Client: The target is a putative adhesin from Actinomycetes: MRSDDGSVTAKGFAEPLEVRSADGAVRVGDTTGPLELHTDDASVRALGVASRSVRVSTQDGSVTLELGVVPDLVESRSDDGSISIGLPRDTSYRIETGSDDGSVDVSVPRDEGSAHVVTAHTQDGSVTVRNVD
The starting antibody Fv is: VH: DVQLQESGPSLVKPSQTLSLTCSVTGDSNTGERWSWIRKFPGNRLEYMGYVDSSGNTYYNPSLKSRISITRDTSKNQYYLDLNSVTTEDTATYYCANMDLKYWGQGTLVTVSA VL: DIVLTQSPATLSVTPGNSVSLSCRASQSVDFNLHWYQQKSHESPRLLIKYGDVLLSGIPSRFSGSGSGTDFTLSINSVETEDFGMYFCQQSKGELNTFGGGTKLEIK

Computed backbone of the complex, before any changes:
């Protein structure tokens, strides 16, 4: 799906979903298939995500991502925005995070050998990786 | 689920330090940010600050010279100290989790001579 | 600081009618706007997160809409249990801020 300046809302996709938006906000929920979300200037909100593979990128917007299932791969990148990733409890993750100018707070159990890989990088924002219900 | 409970004195004299404890129980009580919020007479809510899983703090700039938020991870307890209080600090004080989804019951603290 | 302005300050309604409450932000908060109900002597109760996501256990007569600076909480067919204070709160900035509240009262 592509949009230049209108918001994109996508819910309940079981098939692979790719969303690209230039300036419109991206709202995604209740997905089970692989998920890719890309925007230039707008924020991404992905809640109730049951996808095992998630990739999100933006330049100026922030990323809010909450997983309902334990993922195999989460990749999240922003230049100017903050990244918040909510992950299921009761497992451990291989976490790779960074921010040039913001803080990084990782409060999930970490295991460098985990098959559950979560990466989150921004330049100017902060990164938070936490457990959610 | 997470359960939060505030405890501490209900009456504090001007110029003293207001000290409160948030006790957290439940499955998600470790490794998260824990916030303090207060509600003034007249229903105005003010976010006071947080302490995160690494012990880093953020304080509302209006309180920065007077506020301290600390944690004891082994007890799952989080502490608010507000120095040099005045009657304008009279409020109901709450602790809450990062998303402000789980709140304590609140404790009314009156600052009066 | 991001200022949230709620209107109206007081809203009187007969049960069974529908209402809408407004929250306007002084700058864009994207989706990062949340709605709370607070009844007398109770803690705030989160109703809606991220503009339009209804929390589990909240009646479906509640809904939220908006993004950026203009947000609305709607209650379809108000029930007597819905009377109380309603607050919006933003989480885009590190300093969370709250609106001044709307009191929903029986007409």
């Amino acid at each position: 799906m592509r949009s230049d300046d209108g918001s994109v809302t996508a819910k309940g996709f079981a098939e692979p979903l790719e969303v690209r938006s230039a300036d419109g906000a991206v709202r995604v929920g209740d997905t089970t298939g692989p998920l890719e979300l890309h925007t230039d200037d707008a924020s991404v909100r992905a809640l109730g995500v049951a996808s095992r593979s998630v990739r999100v990128s933006t330049q100026d917007g922030s990323v809010t991502l909450e997983l309902g299932v334990v993922p195999d791969l989460v990749e999240s990148r922003s230049d100017d925005g903050s990244i918040s990733i909510g992950l299921p409890r009761d497992t451990s993750y291989r976490i790779e995070t960074g921010s040039d100018d913001g803080s990084v707070d990782v409060s999930v159990p970490r295991d460098e050998g985990s098959a559950h890989v979560v990466t989150a990088h921004t330049q100017d924002g902060s990164v938070t990786v936490r457990n959610v219900d | 689920d997470v359960q939060l409970q505030e405890s501490g004195p209900s009456l504090v004299k001007p110029s003293q330090t207001l000290s409160l404890t948030c006790s957290v129980t439940g499955d998600s009580n470790t490794g998260e940010r824990w916030s303090w919020i207060r509600k003034f007479p007249g229903n105005r809510l003010e976010y006071m600050g947080y302490v995160d899983s690494s012990g880093n703090t953020y304080y509302n700039p209006s309180l920065k010279s007077r506020i301290s938020i600390t944690r004891d991870t082994s007890k799952n307890q989080y502490y608010l100290d507000l120095n040099s209080v005045t009657t304008e600090d009279t409020a109901t004080y709450y602790c809450a989790n990062m998303d402000l989804k789980y709140w304590g019951q609140g404790t009314l603290v009156t600052v009066s001579a | 600081d991001i200022v949230l302005t709620q209107s109206p300050a007081t809203l009187s309604v007969t049960p069974g009618n529908s209402v809408s409450l407004s929250c306007r932000a002084s700058q864009s908060v994207d989706f990062n706007l949340h709605w709370y109900q607070q009844k007398s002597h109770e803690s705030p109760r989160l109703l809606i997160k991220y503009g339009d996501v209804l929390l589990s256990g909240i009646p479906s007569r509640f809904s939220g809409s908006g993004s950026g600076t203009d947000f609305t909480l709607s209650i379809n067919s108000v029930e007597t249990e819905d009377f109380g204070m309603y607050f919006c709160q933003q989480s885009k900035g590190e300093l969370n801020t709250f609106g001044g509240g709307t009191k929903l009262e029986i007409k």
What is the site like?

Consultant: It spans strands bearing target Arg27, Arg45, Glu66, Asp105 and Arg130, plus nearby loops. Numbering is sequential along each chain, and residues without a chain name are the target's. Every structure and binding verdict here is computed, not measured.

Client: Round one makes heavy-chain swaps D52S and S54D. The start, our first reference, has no reliable pose to show contacts. Is the variant a poorer binder?

Consultant: No, it is predicted to bind better and becomes the reference. Heavy-chain Ser52 holds no steady contact and heavy-chain Asp54 grazes Val106, which hardly explains the gain.

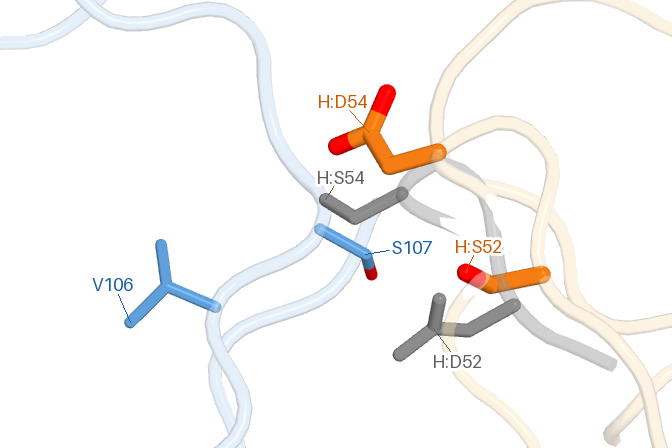
Heavy-chain D52S and S54D near target Val106 and Ser107, with the old binder overlaid on the new pose, old side chains gray, new ones orange and target residues blue. Here and below, any dashes link polar atoms that lie close in one sampled model; the discussion ignores those that don't recur across predictions.

Client: Next come heavy-chain S52N, at that idle serine, and M98Q, whose methionine rests against Thr128 and Arg130. What do you predict for complex formation?

Consultant: It is predicted to be favoured, so both carry forward. Heavy-chain Asn52 hydrogen-bonds to Asp105, and heavy-chain Gln98 still leans on Arg130. The added bond may help, though neither swap is isolated.

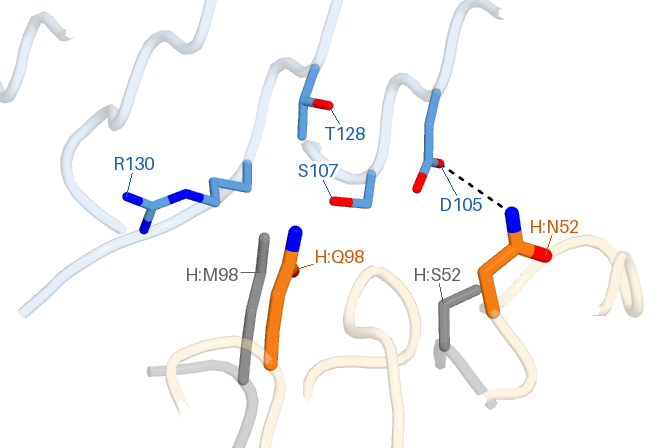
Heavy-chain S52N and M98Q beside target Asp105, Thr128 and Arg130.

Client: Heavy-chain Asp99 forms a salt bridge with Arg130. How would binding shift with D99L?

Consultant: It would likely weaken sharply, leaving no dependable pose. Leucine cannot pair with arginine's charge, which probably matters here.

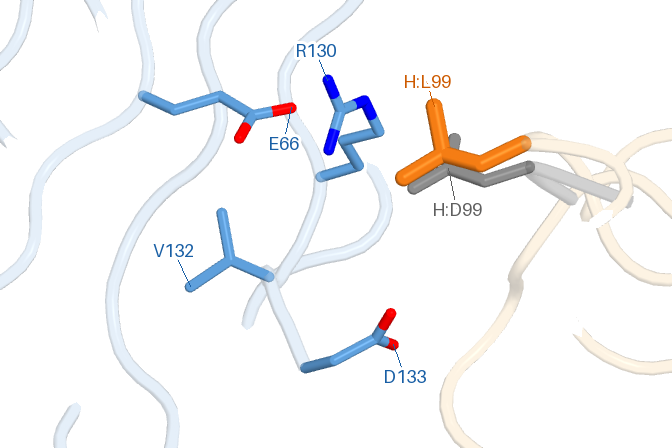
Heavy-chain D99L beside target Glu66 and Arg130.

Client: Heavy-chain D99R replaces the same bridging aspartate, while heavy-chain G31T replaces a glycine brushing Ser107. Is this a poorer binder?

Consultant: Yes, far poorer in the prediction, with no settled pose. A positive charge facing Arg130 plausibly repels, though the threonine may contribute.

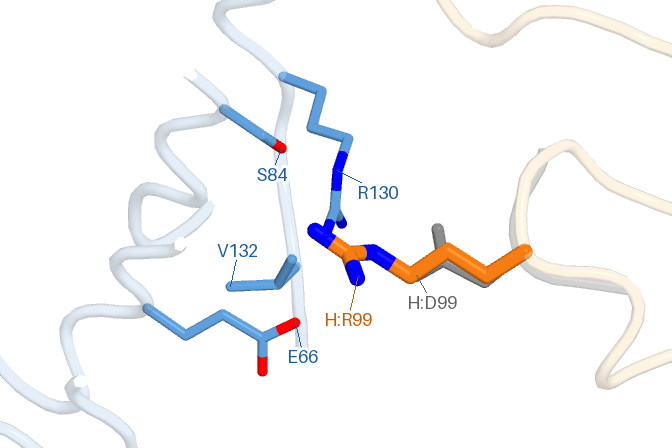
Heavy-chain D99R, overlaid on the reference pose, near target Glu66 and Arg130.

Client: Heavy-chain Asp54 has no steady partner in the reference. Predict the effect of D54S.

Consultant: Complex formation is predicted to be disfavoured. The serine finds no partner either, so contacts don't explain the loss. The aspartate stays.

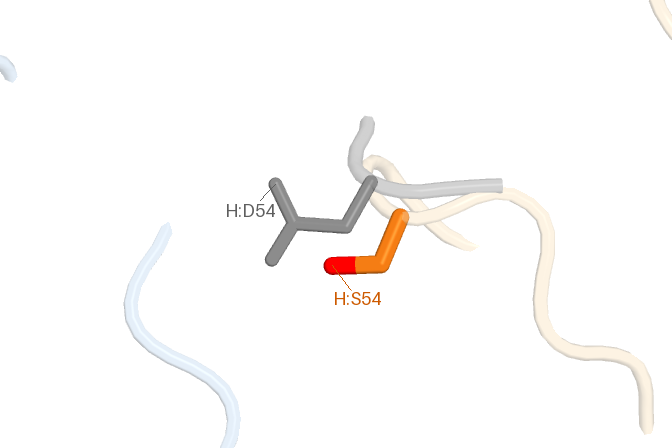
Heavy-chain D54S, with no target residue near enough to draw.

Client: Heavy-chain Ser53 grazes Ser107, light-chain Asp30 hydrogen-bonds to Ser43 and Ser62, and light-chain Asn32 brushes Ser62 and Thr64. How would binding shift with S53V, D30W and N32L?

Consultant: It would probably weaken greatly, and the pose becomes uncertain. Three hydrophobic side chains may suit these hydroxyl-bearing neighbours poorly.

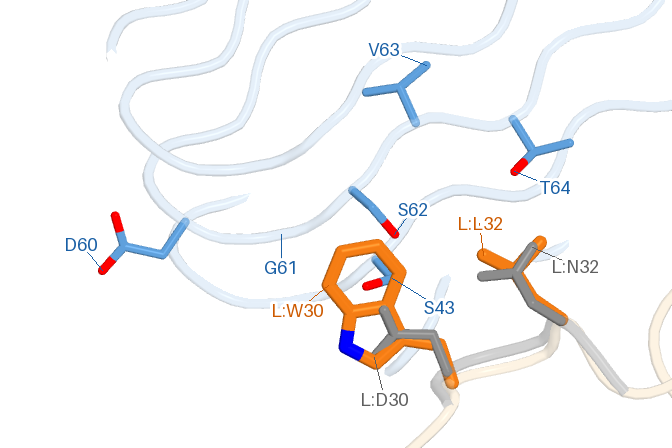
Light-chain D30W and N32L, overlaid on the reference pose, near target Ser43, Ser62 and Thr64.

Client: Light-chain D30H changes that serine-binding aspartate, and light-chain K49N changes a framework lysine bridging to Glu66. A poorer binder?

Consultant: Yes, predicted to be much poorer, without a convincing pose. Asparagine cannot form the salt bridge and histidine may fit the serines badly; either could be responsible.

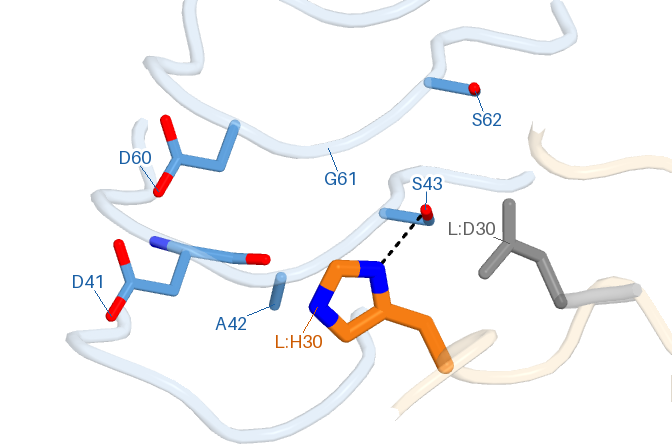
Light-chain D30H beside target Ser43 and Ser62.

Client: Heavy-chain Asn29 hydrogen-bonds to Asn131, and light-chain Phe31 lies against Ala25, Arg27, Ser43, Val44 and Arg45. What is the forecast for N29V with F31Q?

Consultant: Complex formation is predicted to be strongly disfavoured, with no clear placement. Valine's side chain cannot hydrogen-bond, and glutamine lacks the flat ring that probably suits those arginines.

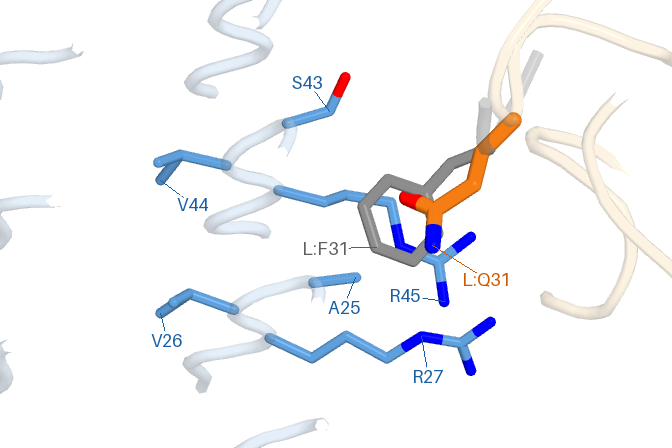
Light-chain F31Q among target Ala25, Arg27, Ser43, Val44 and Arg45.

Client: Heavy-chain Gln98 leans on Arg130, and light-chain Asp30 holds its two serines. How would Q98W with D30T shift binding?

Consultant: It would likely fall steeply, and no trustworthy pose emerges. Tryptophan may crowd Arg130, while threonine may be a weaker partner for the serines.

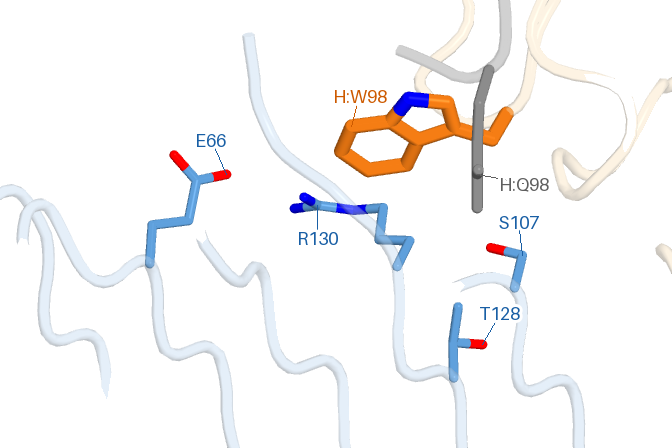
Heavy-chain Q98W beside target Thr128 and Arg130.

Client: Light-chain F31Y alters the ring by Arg27 and Arg45, and light-chain N32S shortens the residue brushing Ser62 and Thr64. Is that poorer?

Consultant: Yes, the modelled binding is far poorer and the pose is unresolved. Both swaps are conservative, so the fit here may be tight.

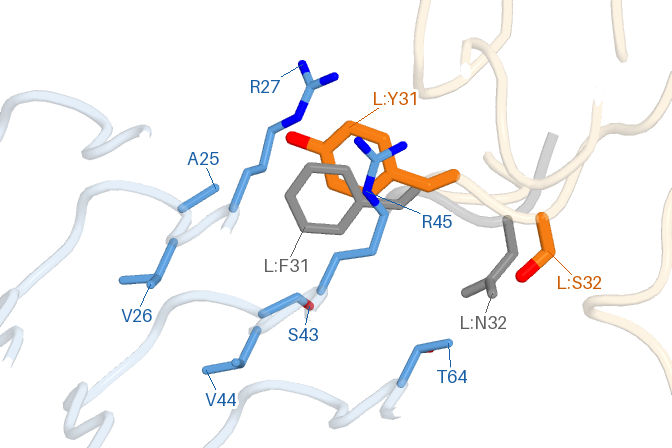
Light-chain F31Y and N32S near target Arg27, Arg45 and Thr64.

Client: Heavy-chain Asp99 pairs with Arg130, and light-chain Asp52 with Arg27 and Arg45. Predict complex formation after D99I and D52Y.

Consultant: It is predicted to be heavily disfavoured, with no firm pose. Both acids go, presumably leaving those arginines without their counter-charges.

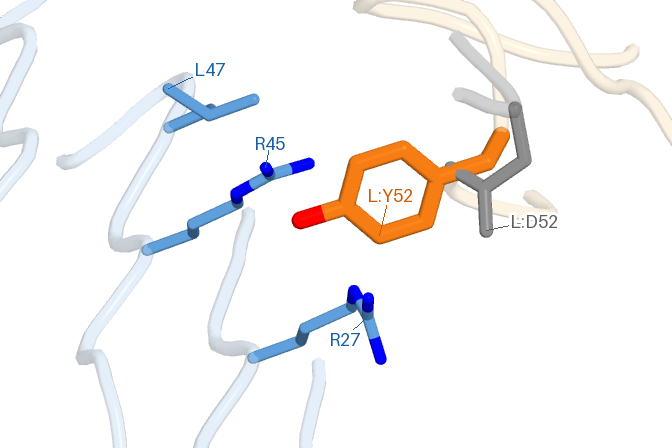
Light-chain D52Y beside target Arg27, Arg45 and Leu47.

Client: Heavy-chain Asn52 bonds to Asp105, and light-chain Val53 sits against Leu47. How would binding move with N52R and V53E?

Consultant: It would probably drop a long way, and the placement turns doubtful. Arginine could complement Asp105 but may be too long, and glutamate is an unlikely match for leucine.

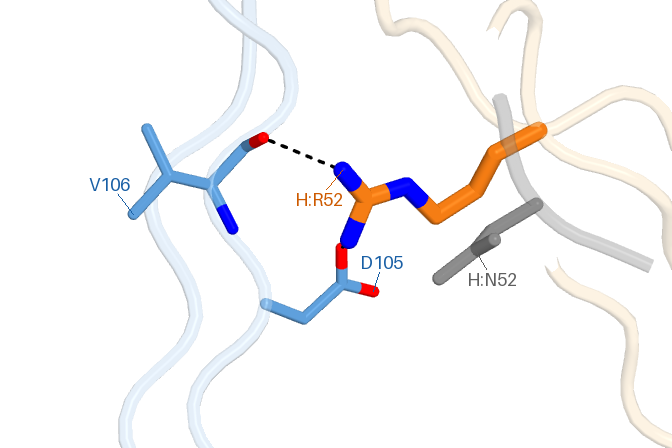
Heavy-chain N52R beside target Asp105 and Val106.

Client: Heavy-chain D27E changes a residue with no lasting contact, and heavy-chain D99M changes Arg130's salt-bridge partner. Is the variant poorer?

Consultant: Yes, predicted poorer, although a pose survives. Heavy-chain Glu27 stays unengaged and heavy-chain Met99 lies against Arg130. Flexible methionine may fit better than the other replacements tried there, while still missing the charge.

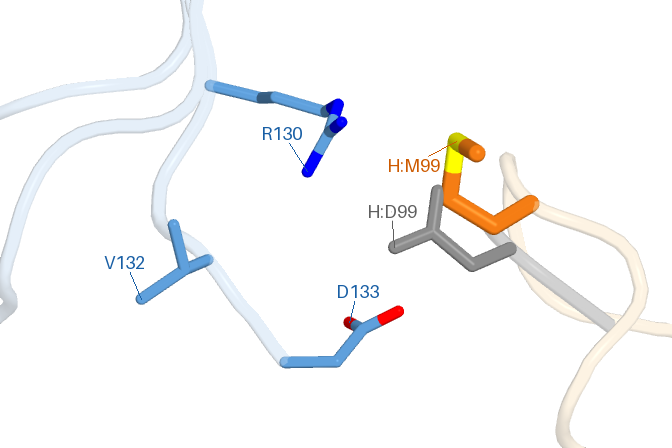
Heavy-chain D99M near target Arg130, Val132 and Asp133.

Client: Heavy-chain Glu32 bridges to Arg89, and light-chain Phe31 covers the patch around Val44. What do you predict for E32Q with F31Y?

Consultant: Complex formation is predicted to be greatly disfavoured, with no credible pose. Glutamine keeps the shape but drops the charge. The tyrosine is suspect too, appearing in two steep losses, though never alone.

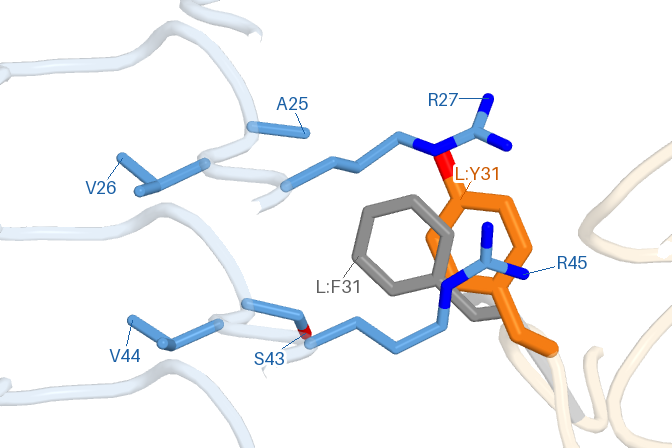
Light-chain F31Y beside target Arg27, Val44 and Arg45.

Client: Light-chain Glu94 makes no stable contact. How would binding shift with E94M?

Consultant: It would probably strengthen, and this becomes the reference. The methionine just reaches Ser103 and Ser126, and heavy-chain Tyr50 gains a hydrogen bond to Asp105. Removing an unpaired acid may ease the approach to that aspartate.

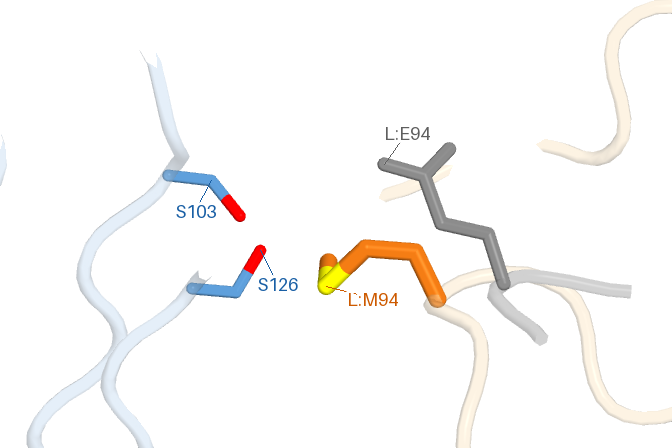
Light-chain E94M near target Ser103 and Ser126.

Client: Heavy-chain Gly31 now skims Ser107, Val108, Pro109 and Asn131. Heavy-chain Arg33 forms a salt bridge with Asp105, which heavy-chain Tyr50 touches and hydrogen-bonds. Do G31Y, R33A and Y50F make a poorer binder?

Consultant: No, a better one by prediction, and all three enter the reference. In the heavy chain, Tyr31 settles on Val108 and Pro109, Ala33 grazes Ser107, Phe50 still touches Asp105, and Gln98 gains a hydrogen bond to Asp105. Light-chain Met94 now presses on Ser103 and Asp105. New packing may outweigh the lost bonds, but the credit cannot be divided.

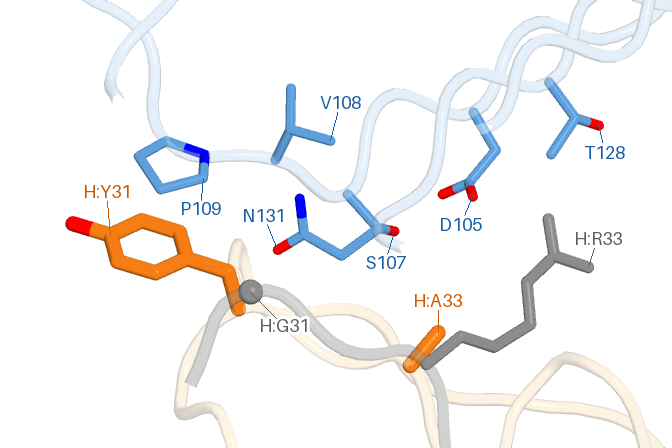
Heavy-chain G31Y and R33A near target Asp105, Ser107, Val108 and Pro109.

Client: Light-chain F31W replaces the phenylalanine by Arg27 and Arg45, and light-chain K49V the lysine paired with Glu66. Your prediction for the complex?

Consultant: Formation is predicted to be strongly disfavoured, with no assured pose. The larger ring may not fit, and valine gives up the salt bridge.

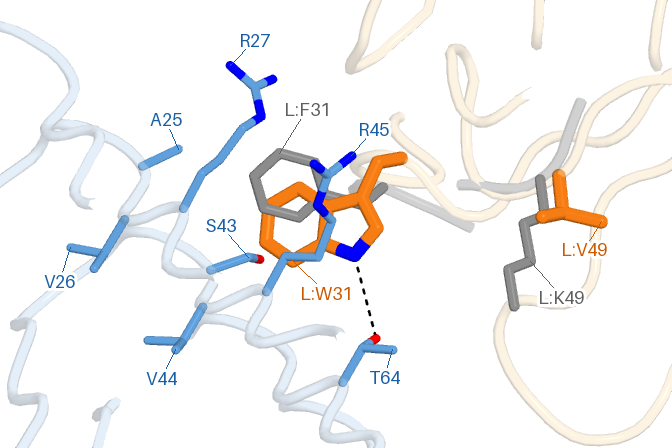
Light-chain F31W and K49V with target Arg27, Arg45 and Thr64.

Client: Which design comes out best overall?

Consultant: The reference from round sixteen: VH: DVQLQESGPSLVKPSQTLSLTCSVTGDSNTYEAWSWIRKFPGNRLEYMGFVNSDGNTYYNPSLKSRISITRDTSKNQYYLDLNSVTTEDTATYYCANQDLKYWGQGTLVTVSA VL: DIVLTQSPATLSVTPGNSVSLSCRASQSVDFNLHWYQQKSHESPRLLIKYGDVLLSGIPSRFSGSGSGTDFTLSINSVETEDFGMYFCQQSKGMLNTFGGGTKLEIK
It carries heavy-chain G31Y, R33A, Y50F, D52N, S54D and M98Q, plus light-chain E94M. Its predicted binding is far better than the start's, with a moderately confident interface.

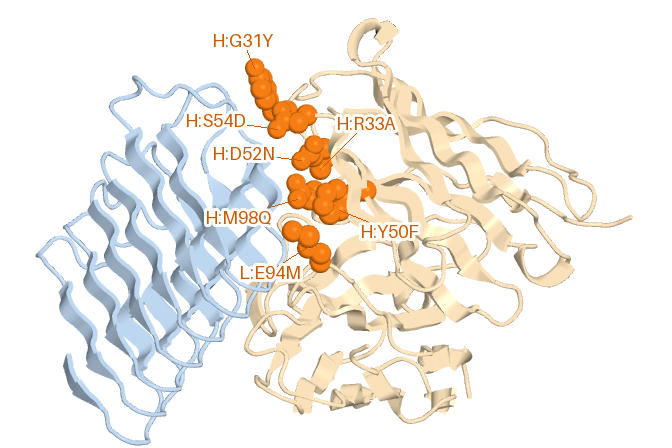
The final complex, target pale blue and binder pale orange, with side chains that differ from the start as orange spheres.

Client: So what does this target want?

Consultant: The predictions favor acids facing its arginines: heavy-chain Asp99 at Arg130, despite Glu66 nearby, heavy-chain Glu32 at Arg89, light-chain Asp52 at Arg27 and Arg45, and heavy-chain Asp54, which in the final model reaches Arg110. Lysines answer its acids, light-chain Lys49 at Glu66 and heavy-chain Lys101 at Asp133.

Hydrogen bonds come from heavy-chain Asn52 and Gln98 at Asp105, heavy-chain Asn29 at Asn131, and light-chain Asp30 at Ser43 and Ser62. Packing comes from heavy-chain Tyr31 on Val108 and Pro109, light-chain Phe31 around Val44, light-chain Met94 along Ser103 to Asp105, and the untested light-chain Tyr50 across Arg45, Leu47, Thr64 and Glu66.

The predictions argue against removing heavy-chain Asp99 or Asp54, or keeping an acid at light-chain position 94. They also discourage replacing light-chain Asp30, Phe31 or Lys49, though that evidence comes only from combined swaps.